# Substitutions in a nanobody against a DUF1064 protein

The target is a bacterial DUF1064 domain-containing protein, possibly just one domain of it.

Target sequence: MSKYFNVKTELHGVTFASQKEAGRYQELLWMQRAGFVRNIELQPRYDLVVNGKKCGFYKADFRYEDAKTGNAVVEDVKNENTRTAVFALKKKLVKALYDIDIVEVY

Starting nanobody (VHH): QVKLEESGGGLVQAGGSLRLSCAASERSLSNRPMAWFRQAPGAEREFVAVIGYYNKRTYYADSVKGRFTISRDNAKVTVYLQMNNLKREDTAVYFCAVLSLSSIDYSPSGMEYWGQGTQVTVSS

Folding the sequences together gives this model.
Amino acid sequence: MSKYFNVKTELHGVTFASQKEAGRYQELLWMQRAGFVRNIELQPRYDLVVNGKKCGFYKADFRYEDAKTGNAVVEDVKNENTRTAVFALKKKLVKALYDIDIVEVY
Amino acid sequence: QVKLEESGGGLVQAGGSLRLSCAASERSLSNRPMAWFRQAPGAEREFVAVIGYYNKRTYYADSVKGRFTISRDNAKVTVYLQMNNLKREDTAVYFCAVLSLSSIDYSPSGMEYWGQGTQVTVSS
């Protein structure tokens, strides 16, 4: 993936494609230390399988648990240029296939 | 080249209020958690409050919880500290800081950049 091979920032042994993604990860880590979130996962992957056929995949930036509610949160760090029609379609497919509402973080 | 400029310090009577501001000179700092620290004479710098960039989640030292409010304006790259019900114990130089990308510590060693500080003096 060009995201991993175009390393812009390394944080805690993890390589990010941009400062914005690394900045969000650092924010999630201090939130975890403060007790707001737990079980931070990087790059959760959702295969887009329809009638047994893989049509693609979606890879978010982060998944974690809200420590107060126990609810899973799946985030993708975005700007206006990365909010494409393909992203919008994949977000709808993830909702339909997994019942997950991707949170867009700007 | 990076500058954090605090303002809004001064002399205030106990029970009064002050609002501190900290403006960053570089847009490159705009996506980082930012914090306030303070240092009383003869003491080490102590954590006061921190605010995240993306969801603006806040965390406070127990000594100021309920009295101080941290906030930020990401468009101006500016963080604020609203200090209410001030006590003599709040007298200190207040420093704005940016968390190091390599650290999650709220200790002074976990900060990458510091402001010059602004004096807050609470009179009885």
């Amino acid at each position: 993936m060009s995201k991993y091979f175009n390393v812009k920032t390394e944080l805690h042994g993890v390589t990010f494609a941009s400062q914005k993604e690394a900045g969000r990860y650092q924010e999630l880590l201090w939130m975890q230390r403060a007790g707001f979130v737990r079980n931070i996962e990087l790059q959760p992957r959702y295969d887009l399988v329809v009638n047994g056929k893989k049509c693609g995949f979606y890879k978010a930036d982060f998944r974690y648990e809200d420590a107060k509610t126990g609810n899973a949160v799946v985030e993708d760090v975005k700007n206006e240029n990365t909010r494409t029609a393909v992203f919008a379609l994949k977000k709808k497919l993830v909702k339909a296939l997994y019942d997950i509402d991707i949170v867009e973080v700007y | 080249q990076v500058k954090l400029e605090e303002s809004g310090g001064g002399l205030v009577q106990a029970g009064g209020s002050l609002r501190l501001s900290c403006a960053a000179s570089e847009r490159s700092l705009s996506n980082r958690p930012m914090a306030w620290f303070r240092q009383a004479p003869g003491a080490e710098r102590e954590f006061v409050a921190v605010i995240g960039y993306y969801n603006k989640r806040t965390y406070y030292a127990d000594s100021v919880k309920g009295r101080f409010t941290i906030s930020r304006d990401n468009a101006k790259v500016t963080v604020y500290l609203q200090m209410n019900n001030l006590k003599r114990e709040d007298t200190a130089v207040y420093f704005c800081a940016v968390l190091s990308l390599s650290s999650i510590d709220y200790s002074p060693s976990g900060m990458e950049y510091w402001g010059q500080g602004t004096q807050v003096t609470v009179s009885s």

The site is mostly helical, running from target Lys20 to Arg33, with Phe36, Val105 and Tyr106 nearby. Numbering is sequential along each chain, without an antibody scheme. Every structure and outcome here is computed, and nothing is measured. Each variant is compared with the working design, the best so far.

## p.Tyr54Ser + p.Ile104Val

Binder Tyr54, in CDR2, lies against target Lys20, Arg24, Glu27, Val105 and Tyr106, and hydrogen-bonds to Lys20's backbone. Ile104, in CDR3, meets target His12 and Leu29. Can both shrink?

The variant ranks worse and cannot be placed reliably. Lost contact area may be responsible.

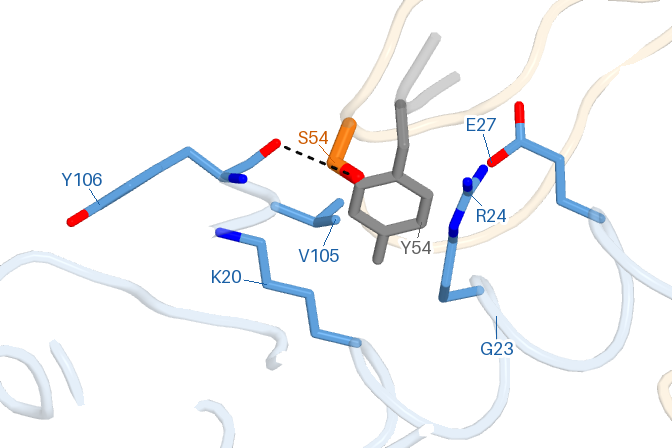
p.Tyr54Ser near target Lys20 and Arg24, with old side chains gray, new ones orange and target residues blue. Only one of the repeated predictions is pictured each time, with dashes for its possible hydrogen bonds; the discussion ignores those that don't recur across predictions.

## p.Tyr54Ala + p.Ile104Val

Does alanine suit Tyr54's place beside target Arg24, with Ile104 again shortened beside target Leu29?

The predicted effect is negative, and the pose uncertain. Both variants share Val104, so position 54 cannot be blamed alone.

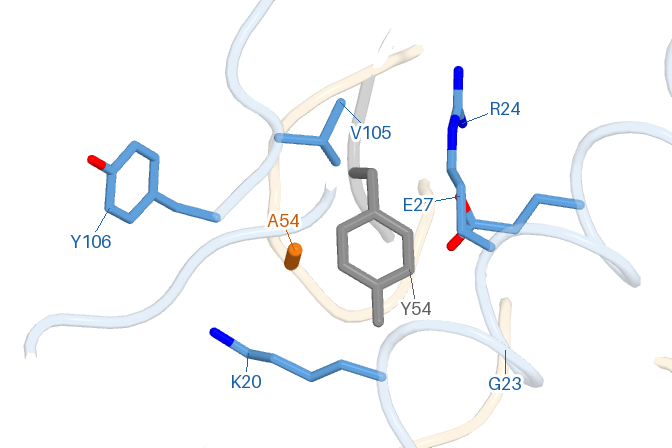
p.Tyr54Ala near target Arg24 and Val105.

## p.Arg57Leu + p.Ile104Glu

Binder Arg57, in CDR2, rests on target Met31 and Phe36. What if it loses its charge while Ile104, against target His12 and Leu29, gains one?

The modelled interface deteriorates, leaving no dependable pose. Burying a carboxylate against leucine could be costly.

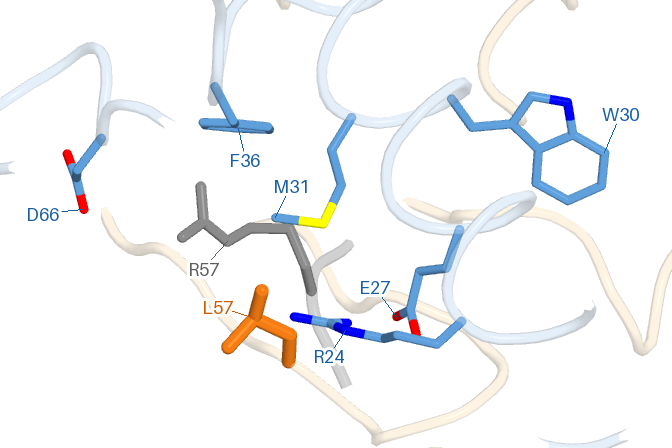
p.Arg57Leu near target Met31 and Phe36.

## p.Pro33Leu + p.Tyr54Asp

Binder Pro33, in CDR1, contacts target Gln26, Glu27 and Trp30, and Tyr54 also reaches Glu27. How do leucine and aspartate fare?

This variant is expected to be a weaker binder, its placement unresolved. Aspartate may repel target Glu27.

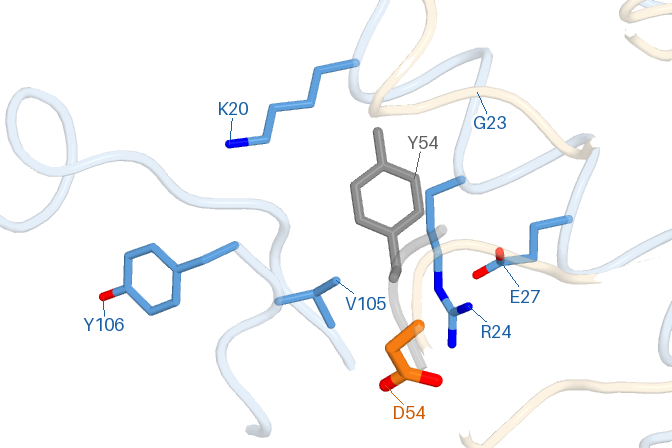
p.Tyr54Asp near target Arg24 and Glu27, overlaid on the earlier pose.

## p.Tyr54Asp + p.Leu101Ile

Binder Leu101, in CDR3, only brushes target Leu11, Gln26 and their neighbors. Does isoleucine there pair well with aspartate replacing Tyr54 beside target Glu27?

The pair ranks worse, without a trustworthy pose. Since Leu101 makes little contact, suspicion falls on Asp54.

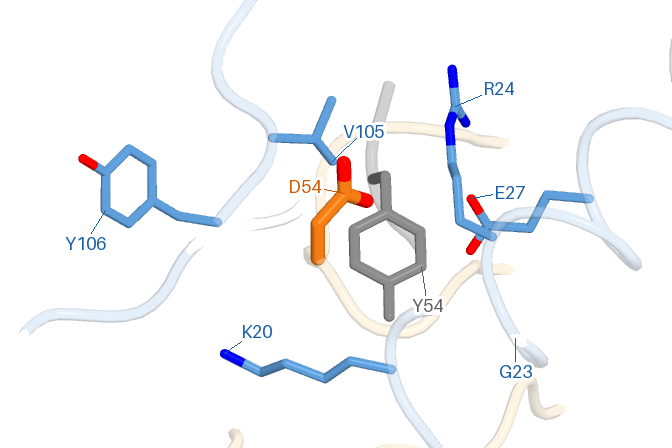
p.Tyr54Asp near target Lys20 and Glu27.

## p.Val50Glu + p.Gly52Trp

In CDR2, Val50 sits against target Trp30, while Gly52 grazes target Glu27 and Trp30. Is there room for charge and bulk?

The substitutions are predicted to diminish binding, and no clear pose emerges. Tryptophan may crowd the helix, and glutamate probably suits Trp30's ring poorly.

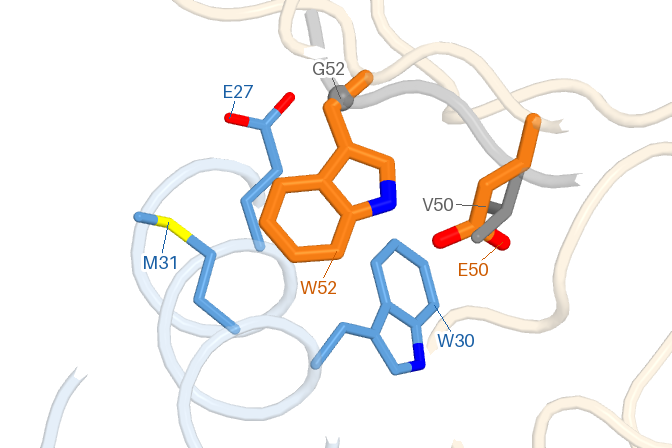
p.Val50Glu + p.Gly52Trp near target Glu27 and Trp30.

## p.Tyr54Asn + p.Asp105Ser

Binder Asp105, in CDR3, forms a salt bridge with target Arg33, and Tyr54 spans target Lys20 to Glu27. Will small, neutral polar residues serve?

The modelled interface deteriorates and its geometry is unclear. Giving up ring and salt bridge together may cost too much.

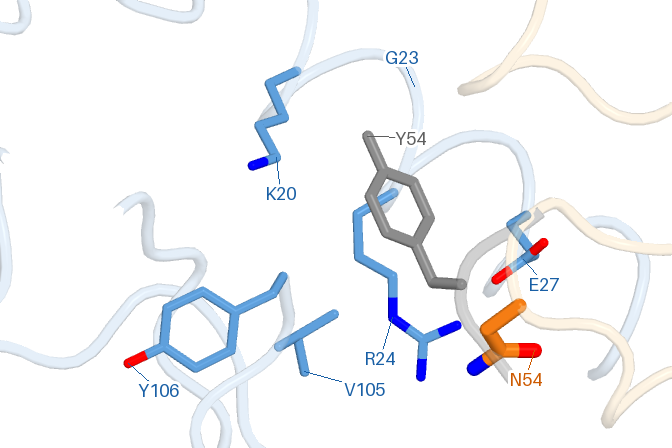
p.Tyr54Asn near target Lys20 and Arg24, overlaid on the earlier pose.

## p.Pro33His + p.Asn55Arg

Binder Pro33 adjoins target Trp30, while Asn55, in CDR2, skims target Arg24, Glu27 and Met31. What do larger polar residues bring?

The predicted effect is negative, with no reliable placement. Histidine may fit awkwardly, or arginine may repel target Arg24.

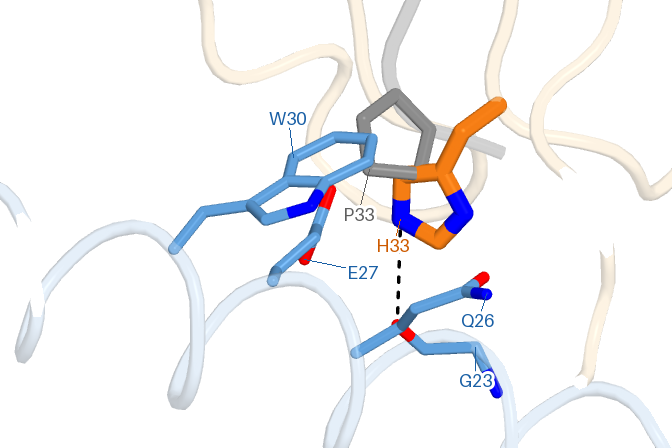
p.Pro33His near target Gln26 and Trp30.

## p.Tyr53Asp + p.Ser100Phe

Binder Tyr53 (CDR2) and Ser100 (CDR3) hydrogen-bond through their backbones to target Glu27 and Gln26, respectively. Do their side chains matter?

The variant ranks worse and its pose is doubtful. A second carboxylate beside Glu27 is one plausible cause.

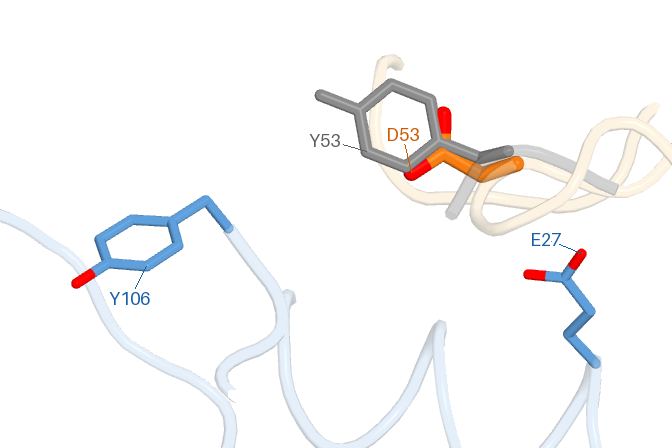
p.Tyr53Asp near target Glu27 and Tyr106.

## p.Arg57Ile + p.Leu99Phe

Binder Arg57 lies on target Met31 and Phe36, and Leu99, in CDR3, on target Gln26 and Trp30. Does more hydrophobic character help?

A weaker binder is expected, with no settled pose. Isoleucine may lack arginine's reach, or phenylalanine may be too bulky.

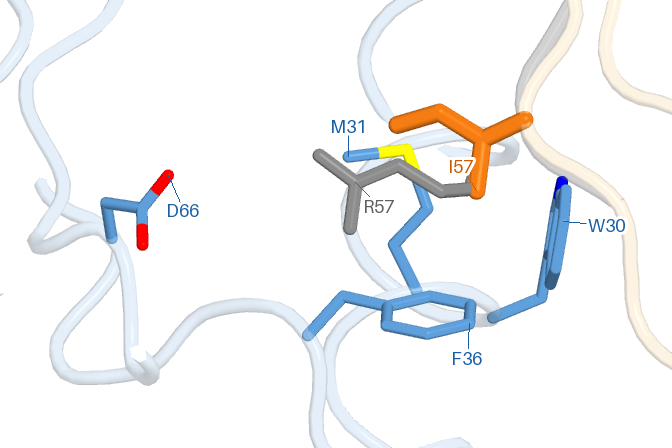
p.Arg57Ile near target Met31 and Phe36, overlaid on the earlier pose.

## p.Tyr53Phe + p.Tyr54Glu

Both binder tyrosines offer backbone hydrogen bonds to target Glu27. What happens when one loses its hydroxyl and the other turns acidic?

The pair is predicted to diminish binding and cannot be positioned confidently. Like aspartate, Glu54 may repel target Glu27.

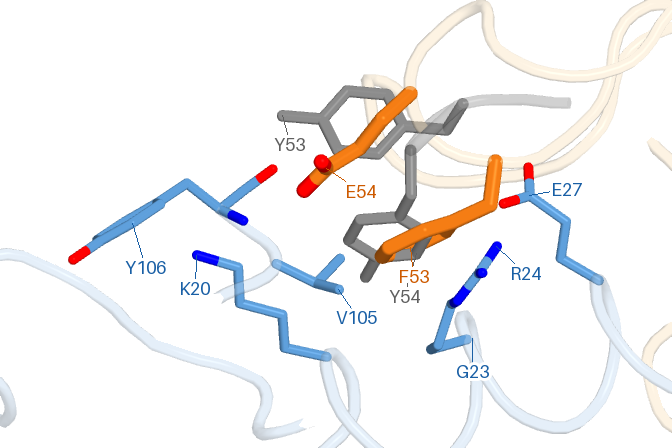
p.Tyr53Phe + p.Tyr54Glu near target Arg24 and Glu27, overlaid on the earlier pose.

## p.Asn31Asp + p.Tyr53Leu

Binder Asn31, in CDR1, lightly touches target Gln19, Lys20 and Gly23, while Tyr53's backbone bonds to target Glu27. Are an acid and a leucine suitable?

The variant ranks worse. With its pose uncertain, no contacts explain why.

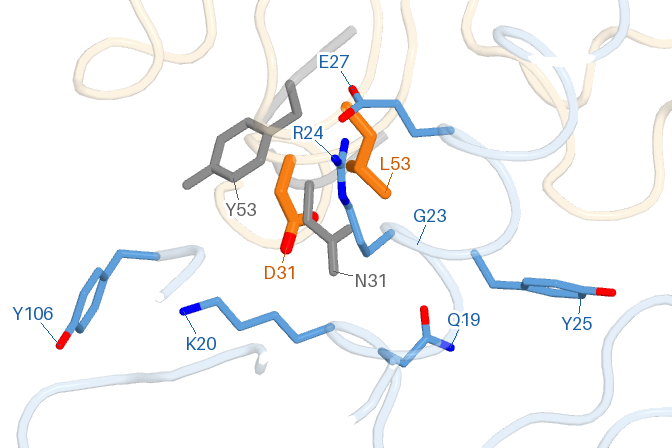
p.Asn31Asp + p.Tyr53Leu near target Lys20 and Glu27, overlaid on the earlier pose.

## p.Tyr54Lys + p.Thr58Glu

Binder Tyr54 lies between target Arg24 and Glu27, and Thr58, in CDR2, just reaches target Trp30 and Phe36. Can both take a charge?

The modelled interface deteriorates, again without a credible pose. Lysine may be unwelcome near target Lys20 and Arg24.

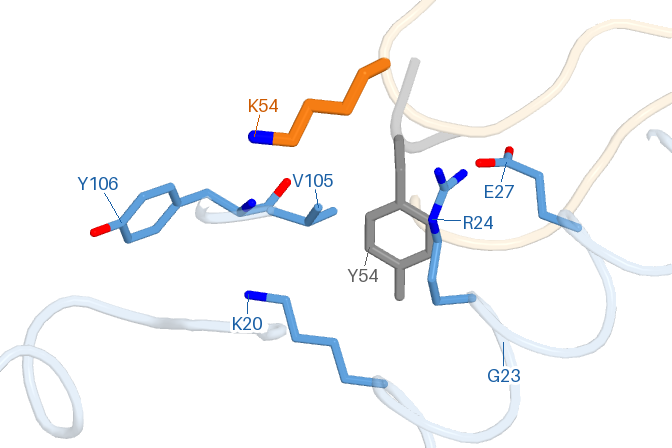
p.Tyr54Lys near target Lys20 and Arg24, overlaid on the earlier pose.

## p.Asn31Phe + p.Tyr53Trp

Binder Asn31 makes slight contact around target Lys20, and Tyr53 holds target Glu27 through its backbone. How do larger aromatics fare?

They are predicted to boost binding, and this becomes the working design. Phe31 meets target Tyr4, Phe5 and Lys20. Trp53 covers target Lys20, Gly23, Arg24, Glu27 and Val105, keeps the backbone bond, and adds hydrogen bonds to Glu27 and Gly23's backbone.

Binder Asn55 gains hydrogen bonds to target Arg24 and Glu27, and Ile104 one to target Arg33. Meanwhile, binder Pro33 and Tyr54 stop packing on Glu27, and Tyr54 loses its bond to Lys20. The broad indole probably fits where glycine leaves the helix surface open, though Phe31 may share the credit.

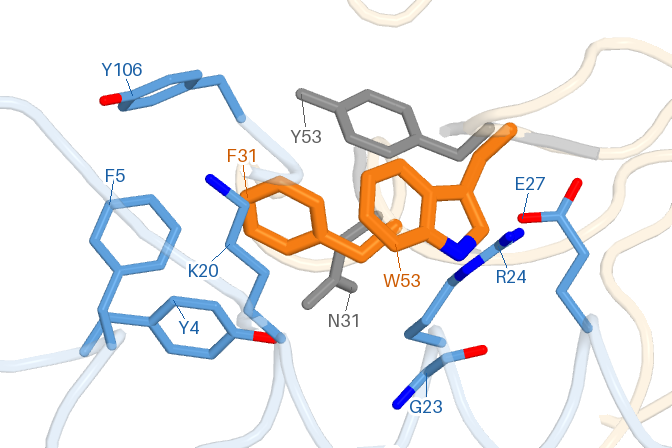
p.Asn31Phe + p.Tyr53Trp near target Phe5, Lys20, Gly23 and Glu27.

## p.Pro33Ile + p.Tyr54Ala

Binder Pro33 now contacts target Gln26 and Trp30. Tyr54 touches target Arg24 and Val105, with a backbone bond to Glu27. What do isoleucine and alanine do here?

The variant ranks better and is carried forward. Ile33 keeps proline's partners, and Ala54 keeps Arg24 and the backbone bond. Binder Asn55 loses its bond to target Glu27, and Arg57 its contact with target Met31, so the contacts do not explain the gain.

Ala54 earlier ranked worse alongside Val104. Perhaps Trp53 now does the neighboring ring's job, or valine was the problem.

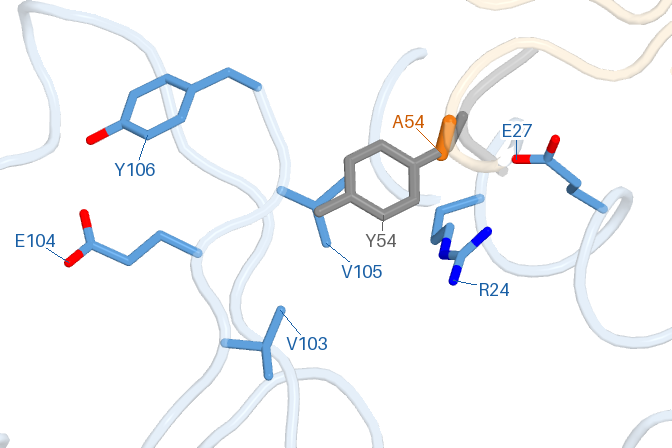
p.Tyr54Ala near target Arg24, Glu27 and Val105.

## p.Leu99Lys + p.Ser103Val

In CDR3, Leu99 now only grazes target Gln26, to which Ser103's backbone hydrogen-bonds. Are these positions free to change?

The variant ranks far worse, has no dependable pose, and is set aside. Lysine might be partly buried, or branched valine might distort the loop.

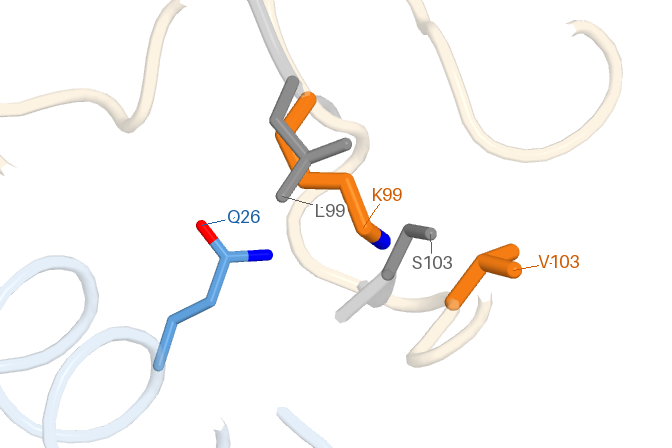
p.Leu99Lys + p.Ser103Val near target Gln26.

## p.Arg57Lys + p.Ser100Lys

Binder Arg57 now rests on target Phe36, and Ser100's backbone bonds to target Gln26. Does lysine suit both places?

The modelled interface improves, and both substitutions are kept. Lys57 contacts target Trp30, Met31 and Phe36, while Lys100 preserves the backbone bond. Binder Asn55 regains its bond to target Glu27, although Tyr59 leaves target Trp30, Ala34 and Phe36. Lysine's slender chain may settle better on this hydrophobic patch, but neither substitution is tested alone.

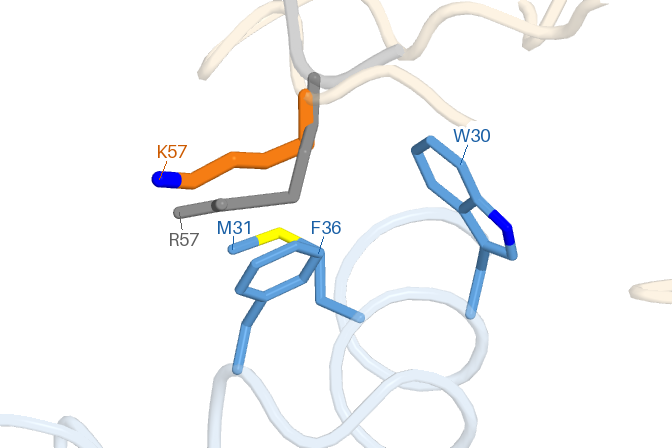
p.Arg57Lys near target Trp30, Met31 and Phe36.

## The resulting design

The best design carries p.Asn31Phe + p.Pro33Ile + p.Tyr53Trp + p.Tyr54Ala + p.Arg57Lys + p.Ser100Lys. It ranks far better than the start, and its predicted interface is moderately confident.

Final sequence: QVKLEESGGGLVQAGGSLRLSCAASERSLSFRIMAWFRQAPGAEREFVAVIGWANKKTYYADSVKGRFTISRDNAKVTVYLQMNNLKREDTAVYFCAVLKLSSIDYSPSGMEYWGQGTQVTVSS

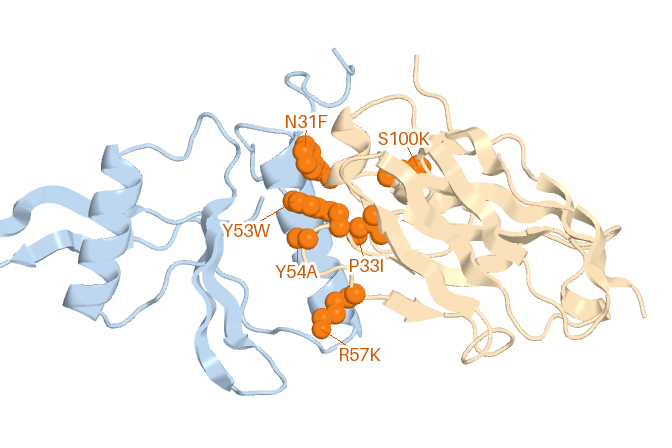
The final complex, with the target pale blue, the binder pale orange and substituted side chains as orange spheres.

## What this target wants

The predictions favor aromatics at binder positions 31 and 53: phenylalanine against target Lys20, and tryptophan across Gly23, Arg24 and Glu27. With these present, alanine suffices at 54. Target Trp30 is surrounded by binder Ile33, Val50, Lys57, Ile104 and Tyr106, suggesting a need for hydrophobic surface, which the long, positively charged Lys57 can also supply.

Polar recognition relies largely on the binder's backbone: positions 53 to 55 bond to target Glu27, 100 and 103 to Gln26, and 104 to Arg33. Binder Asn55 adds a hydrogen bond to target Arg24.

The predictions disfavor variants with acids at binder positions 50, 53, 54 or 104, tryptophan at 52, branched hydrophobic residues at 57, or changes to Leu99 and Ser103 together. Because every substitution comes paired with another, these cautions remain inferences.